Interviewer: The target is a fungal CFEM domain-containing protein from leotiomyceta: MKFSTTMIAIAAAGLASAQLPNVPRCSINCFVSALTSDGCSQLLDFKCHCQKPELVTTITPCVEAACGYNDRVSVSNIVVAQCSSAGHPIDIPPVATKA

The starting binder is a nanobody, numbered straight along its chain rather than by an antibody scheme: QVQLQESGGGLVMTGGSLRLSCAVSGRTSDIGSIAWFRQAPGKEREFVSGMNWGDGSTYSADSVKDRFTISRDKTKNTVYLQMNSLKPEDTAVYYCAASPFPLDDNWDRPKLYAYWGQGTQVTVSS

Backbone model:
């Protein structure tokens, strides 16, 4: 059953606009790195960021190294919500559980 | 959107004091941190002092940490910069800026600040 990945695209309107101050502390440098080095001119221009492969490819390994499972799930949910709100929905692979 | 408006600048003698205010309005739930920057003529904008919005932790540049204090009035959504023992080299336009992220070691990067005020002039005379 693969229905859960498609359900992530259902936007909870309003959630995306208020989540960045509440990202897990372990992930802050991951967001800073991804959002400031991808060629987008504005920090909060998620219309730009969400079209860059660097958003996911930078954030994913960074949070895997710095954050625990629950925090990685939170980051994934925030990124999906931000990009859905910006009109450029993305899919992120399921967060790996720890062995 | 977040809007920032600085006030309190002016002319002051060396050794004097000023308190700058930054009135914060709009969607304040989008703020993770607030900082003061300054820019002297012909120089790049430099970080002065900053505060995390949630836990109130602060950090100041070494050049001002003994003389400048950042504080917040939660009831007015206003951030202050108390500047004591002013020197001519403190002459600059002072800017209030806000980041969506709480910060700890990246305070001096202007790219991290999504919202900026228009600035207030501080002039310190001999």
């Amino acid at each position: 059953m693969k229905f859960s990945t498609t359900m992530i695209a259902i936007a909870a309107a309003g959630l995306a606009s208020a989540q960045l101050p509440n990202v897990p502390r372990c992930s802050i440098n991951c967001f800073v790195s991804a959002l400031t080095s991808d060629g987008c001119s504005q920090l909060l221009d998620f219309k730009c960021h969400c079209q860059k492969p660097e958003l996911v490819t930078t954030i994913t390994p960074c949070v895997e190294a710095a954050c625990g499972y629950n925090d990685r799930v939170s980051v994934s949910n925030i990124v999906v919500a931000q990009c859905s709100s910006a009109g450029h929905p993305i899919d992120i692979p399921p967060v790996a559980t720890k062995a | 959107q977040v809007q920032l408006q600085e006030s309190g600048g002016g002319l002051v003698m060396t050794g004097g004091s000023l308190r700058l205010s930054c009135a914060v309005s709009g969607r304040t739930s989008d703020i993770g941190s607030i900082a003061w920057f300054r820019q002297a003529p012909g120089k790049e904008r430099e970080f002065v002092s900053g505060m995390n919005w949630g836990d109130g932790s602060t950090y100041s540049a070494d050049s001002v940490k003994d003389r400048f204090t950042i504080s917040r009035d939660k009831t007015k959504n206003t951030v202050y910069l108390q500047m004591n023992s002013l020197k001519p080299e403190d002459t600059a336009v002072y800017y209030c800026a806000a980041s969506p992220f709480p910060l700890d070691d990246n305070w001096d990067r202007p790219k991290l600040y999504a919202y900026w005020g228009q600035g207030t002039q501080v002039t310190v005379s001999s």

Where do they meet?

Designer: On the target, the site combines helical residues R25, I28, N29, F31, V32 and T36 with loop residues Q19, L20, P21, V23, L43 and L44. The binder reaches it mostly through CDR3, its third recognition loop. Every structure and outcome here comes from computer prediction, with nothing measured in a lab. Each design is compared with the parent sequence, meaning the best so far.

Interviewer: Do the CDR3 swaps F101V and L112I together weaken or strengthen the predicted association?

Designer: They weaken it greatly. In the parent sequence, the binder's F101 lies against target L20, V23, F31, L35 and L43, and its L112 against target V32. The variant has no reliable docked position. Both replacements branch close to the backbone and may fit poorly, but their effects can't be separated.

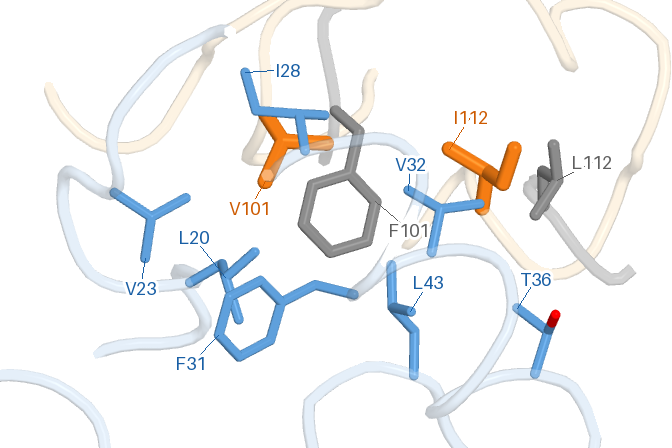
Binder swaps F101V and L112I near target L20, F31, V32 and L43, with old side chains gray, new ones orange and target residues blue. These views use one predicted model apiece and draw its polar contacts as dashes; the description keeps to bonds found in a majority of the models.

Interviewer: Claim: P102R, in CDR3, makes a better predicted binder. Agree or disagree?

Designer: Disagree; it is predicted to bind far worse. The binder's proline rests on target I28, while the arginine design finds no dependable pose. A long, charged side chain probably suits that greasy spot badly, and the loop loses proline's stiffness.

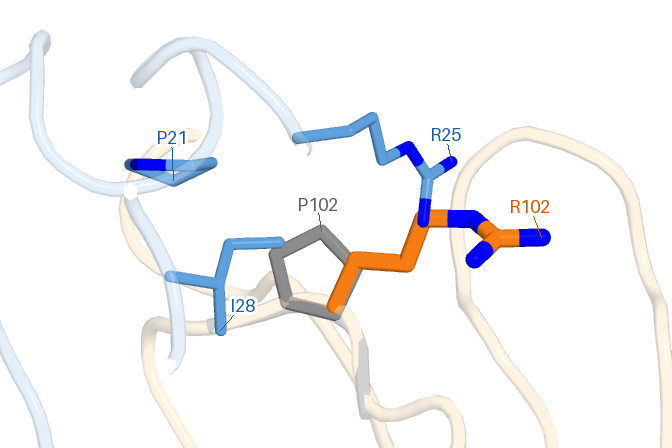
P102R laid onto the earlier design's pose, near target P21, R25 and I28.

Interviewer: Categorise A114F, also in CDR3: is its predicted effect affinity-enhancing, affinity-reducing or neutral?

Designer: Strongly affinity-reducing in the model. The binder's small alanine sits against target L44, and with phenylalanine the placement becomes uncertain. Both are hydrophobic, so I suspect there is too little room for the ring.

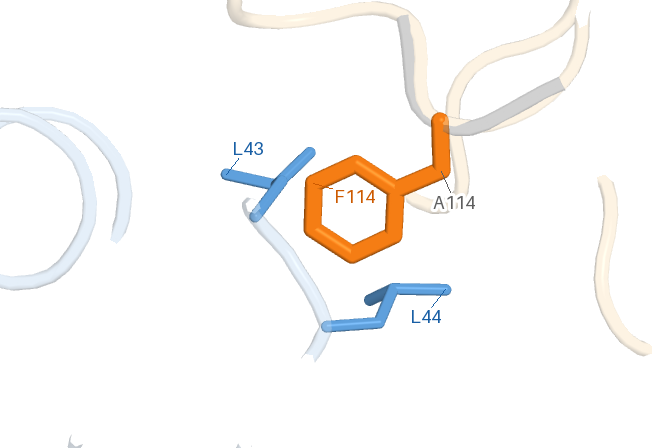
A114F laid onto the earlier design's pose, beside target L43 and L44.

Interviewer: Does G32Y, in CDR1, enhance predicted binding?

Designer: No, it sharply reduces it. The binder's glycine only grazes target P21, and tyrosine leaves no convincing complex. Glycine may matter for its small size or the backbone shapes it allows.

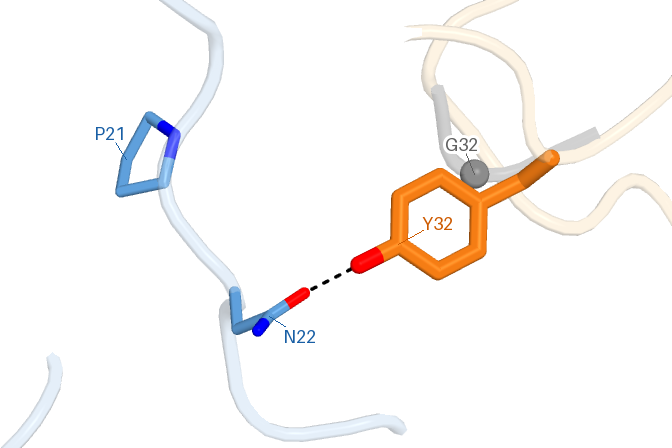
G32Y beside target P21 and N22.

Interviewer: What about G32L with the CDR3 swap D105Y: a weaker or stronger modelled association?

Designer: Much weaker. The binder's G32 and D105 merely brush target P21 and N29, respectively, yet replacing both leaves the docking unresolved. Crowding at binder position 32 would fit, though the tyrosine could also contribute.

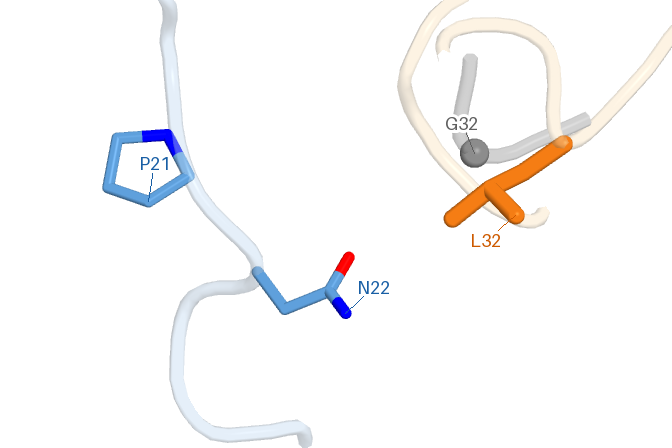
G32L beside target P21 and N22.

Interviewer: Suppose I claim that N106T with L112H, both in CDR3, improves predicted binding. Do you agree?

Designer: I disagree; the prediction is far worse. The binder's N106 hydrogen-bonds to target N29, and its L112 covers target V32. No trustworthy arrangement emerges after the swaps. Threonine is shorter than asparagine and histidine more polar than leucine, so either could disturb the fit.

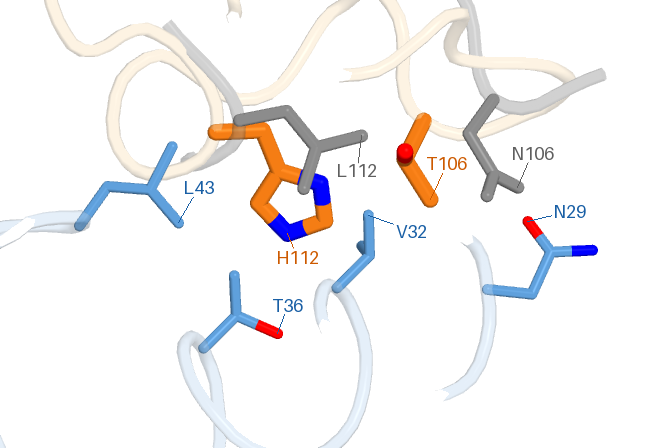
L112H and N106T near target N29, V32, T36 and L43.

Interviewer: How would you categorise F101Q?

Designer: As heavily affinity-reducing, by prediction. The binder's phenylalanine occupies the hydrophobic patch around target L20, F31 and L43, and the glutamine design cannot be placed with confidence. An amide likely pays to shed water there without finding good hydrogen-bond partners.

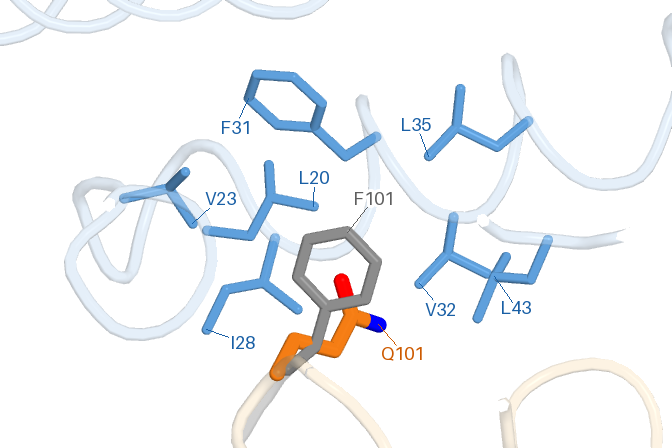
F101Q laid onto the earlier design's pose, among target L20, V23, F31, L35 and L43.

Interviewer: Does N106L enhance binding in the model?

Designer: Yes, predicted binding improves. Binder position 106 gives up its hydrogen bond to target N29 and instead nestles against target V32. A hydrogen bond that competes with water can be worth little, so covering a nonpolar part of the helix is plausibly the better trade. N106L joins the parent sequence.

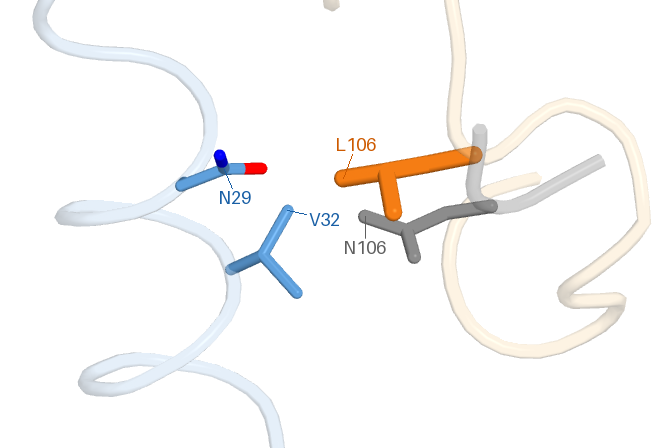
N106L beside target N29 and V32.

Interviewer: Does G32R with the CDR3 swap Y113N weaken or strengthen the computed association?

Designer: It weakens it severely. The binder's G32 skims target P21 and its Y113 skims target L43; the variant has no credible pose. Those faint contacts explain little, though this again replaces the glycine with something bulky.

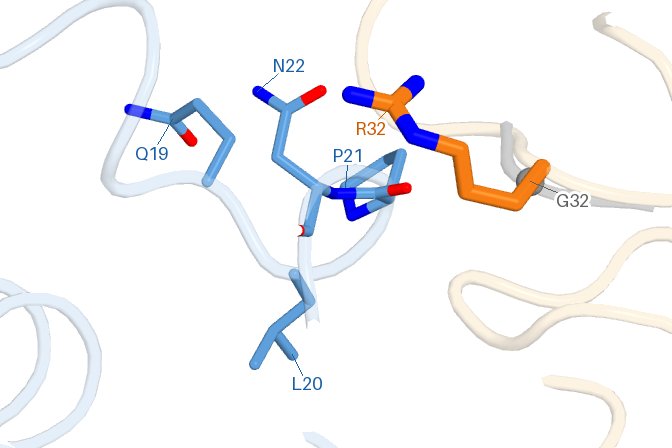
G32R laid onto the earlier design's pose, near target Q19, L20, P21 and N22.

Interviewer: Claim: P100I with P102V, in CDR3, is predicted to beat the parent sequence. Agree?

Designer: Disagree; it comes out far worse. The binder's P100 presses on target L20, L43 and L44, and its P102 on target P21 and I28. Without them the pose is unreliable. The replacements are still hydrophobic, which suggests that the shape or rigidity of at least one proline matters.

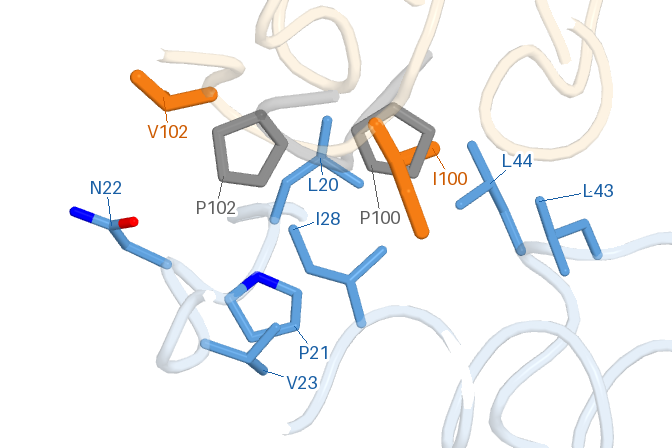
P100I and P102V near target L20, P21, I28, L43 and L44.

Interviewer: Which category does Y113L fall into?

Designer: Affinity-reducing, according to the prediction. The binder's tyrosine lightly touches target L43, while leucine makes no lasting target contact. Elsewhere, binder P102 gains contact with target R25, but binder L106 comes off target V32. The tyrosine may therefore help hold CDR3 in shape.

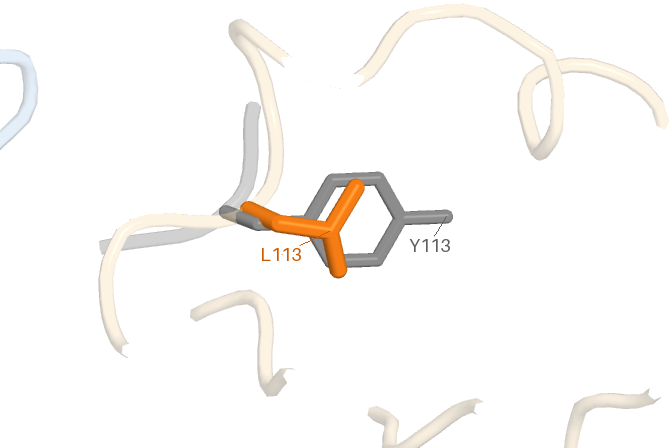
Y113L, with no target residue close enough to be drawn.

Interviewer: Is P102E expected to enhance binding?

Designer: No, it is expected to reduce it greatly. The binder's proline fits against target P21 and I28, and glutamate gives no secure docking, despite the positive target R25 nearby. Both charges have now fared badly here, consistent with a need for a compact, rigid, nonpolar residue.

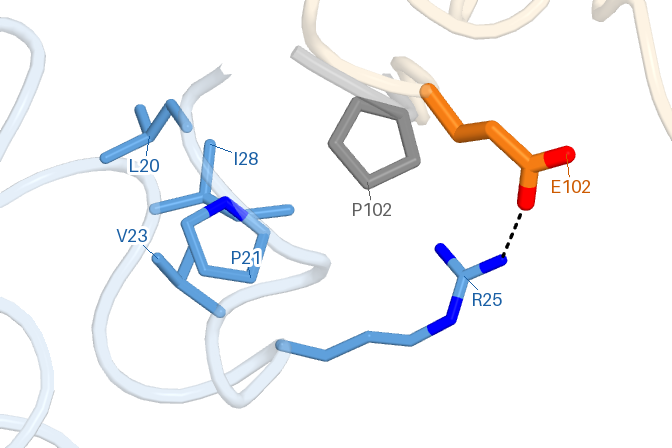
P102E near target P21, V23, R25 and I28.

Interviewer: Does G32N weaken or strengthen the predicted association?

Designer: It weakens it a great deal. The binder's asparagine grazes target P21 just as glycine does, but CDR3 contacts shift. Binder F101 gains target I28 and loses target L35, binder A114 gains target L43, and binder L106 loses target V32. I infer that even a modest side chain here changes how the nanobody sits.

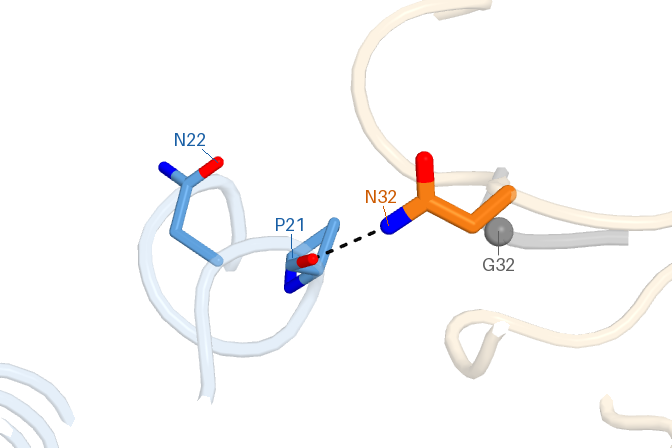
G32N beside target P21 and N22, with the old binder laid onto the new pose.

Interviewer: Claim: D55H in CDR2 with D104R in CDR3 gives a better predicted binder. Your view?

Designer: I disagree; it is predicted to be much worse. In the parent sequence, binder D104 forms a salt bridge with target R25, which binder D55 only brushes. The variant has no well-defined pose. Removing both negative charges and facing arginine with arginine could cause repulsion, although neither swap is seen alone.

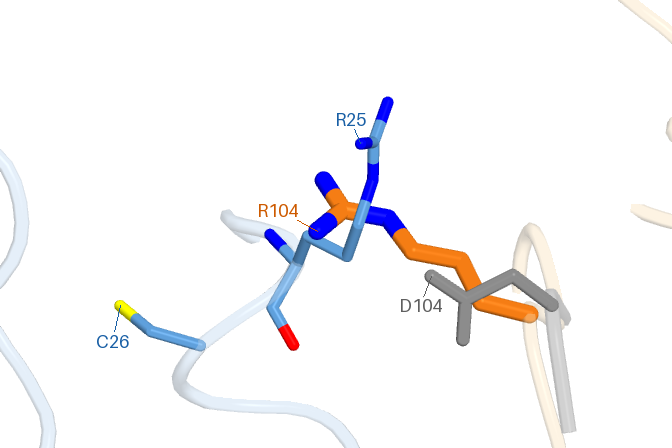
D104R laid onto the earlier design's pose, near target R25 and C26.

Interviewer: And how do you categorise F101L?

Designer: Affinity-enhancing, in the prediction. The binder's phenylalanine touches target L20, V23, F31, L35 and L43, whereas leucine keeps firm contact only with F31. The contacts don't explain the gain. Perhaps leucine, smaller but still hydrophobic, lets the surrounding loop settle more comfortably. The parent sequence now carries F101L as well.

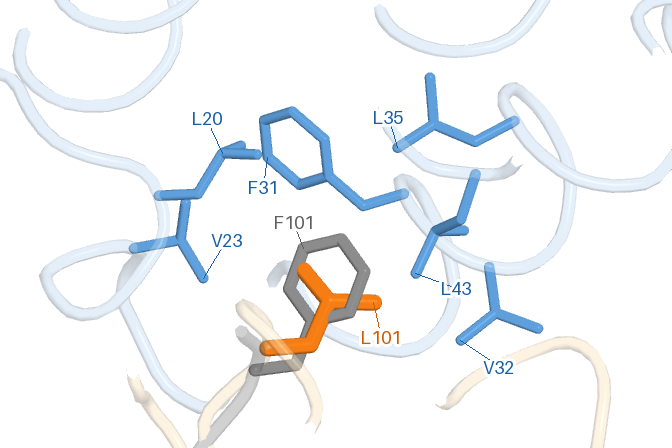
F101L among target L20, V23, F31, V32, L35 and L43.

Interviewer: Does D30G in CDR1, together with D104Y, enhance modelled binding?

Designer: Yes, it does. Binder position 30 has only glancing contact with target P21 before and after. At binder position 104, aspartate lies against target R25 and forms a salt bridge; tyrosine gives up the bridge but lies against both R25 and I28. An aromatic ring can cover arginine's flat end and a neighboring hydrocarbon, which may explain the gain, but the credit belongs to the pair. Both swaps enter the parent sequence.

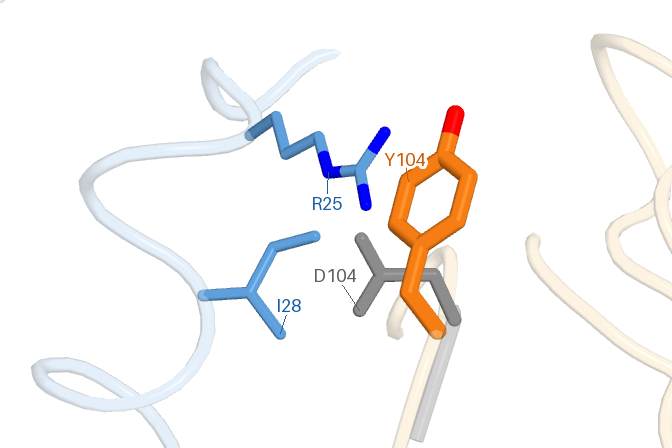
D104Y beside target R25 and I28.

Interviewer: Do L101V and Y115E, both in CDR3, weaken or strengthen the expected association?

Designer: They weaken it drastically. In this parent sequence, binder L101 just brushes target L20, F31 and V32, while binder Y115 leans on target L44. The variant's position is too uncertain to read contacts from. Valine may be too short, and glutamate is a poor partner for leucine; either could be responsible.

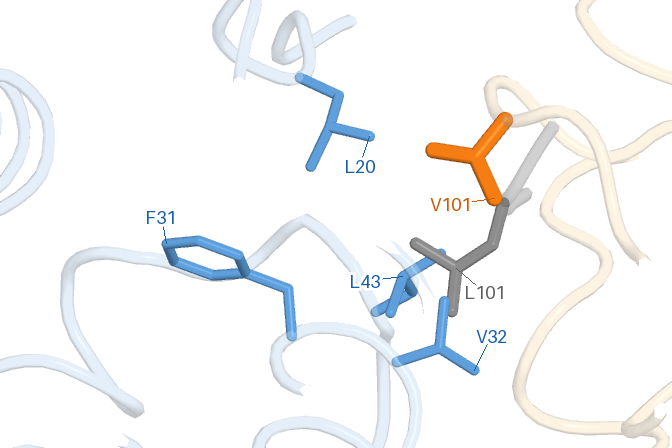
L101V near target L20, F31, V32 and L43.

Interviewer: Claim: Y115D is a better predicted binder than the parent sequence. Agree or disagree?

Designer: Disagree; it is predicted to bind worse. The binder's tyrosine covers target L44, but aspartate keeps no consistent target contact, and binder P102 also loses touch with target V23. A short, charged side chain probably cannot replace the ring's nonpolar surface.

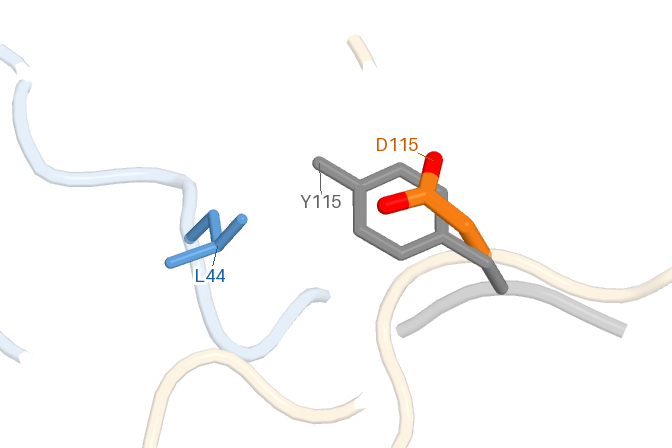
Y115D beside target L44.

Interviewer: Which design is best overall?

Designer: The one carrying D30G, F101L, D104Y and N106L. It has a confidently modelled interface and is predicted to bind far better than the start: QVQLQESGGGLVMTGGSLRLSCAVSGRTSGIGSIAWFRQAPGKEREFVSGMNWGDGSTYSADSVKDRFTISRDKTKNTVYLQMNSLKPEDTAVYYCAASPLPLYDLWDRPKLYAYWGQGTQVTVSS

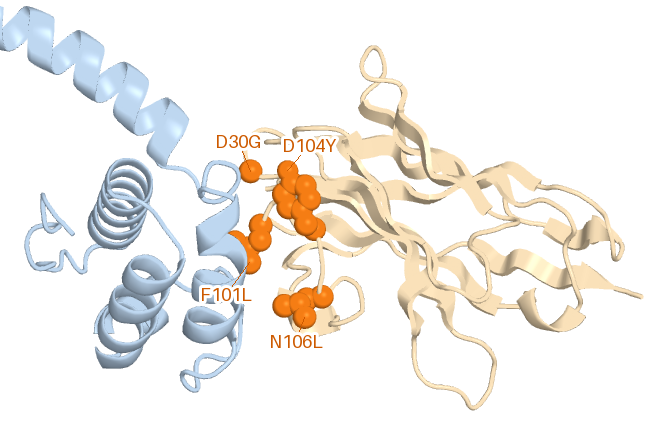
The whole final complex, with the target pale blue, the binder pale orange and side chains that differ from the start shown as orange spheres.

Interviewer: So what does this target want from a binder?

Designer: The predictions favor a closely fitted, largely hydrophobic CDR3. Binder P100 covers target L20, L43 and L44, and binder P102 covers target P21, V23 and I28, with proline's rigidity probably helping. On the helix, binder Y104 meets target R25 and I28, while binder L106 and L112 share target V32. Binder K111 adds a hydrogen bond to the backbone of target T36. Target L44 is served by the binder's small A114 and aromatic Y115.

Away from those firm contacts, the predictions favor leucine at binder position 101, glycine at 32 and tyrosine at 113, perhaps because they let the loops sit well. They argue against charge at binder position 102, an acid at 115, a polar amide at 101, a bulky ring at 114 and any of the side chains tried at 32. Nonpolar coverage of the helix appears worth more than keeping every polar bond, provided the new side chain fits.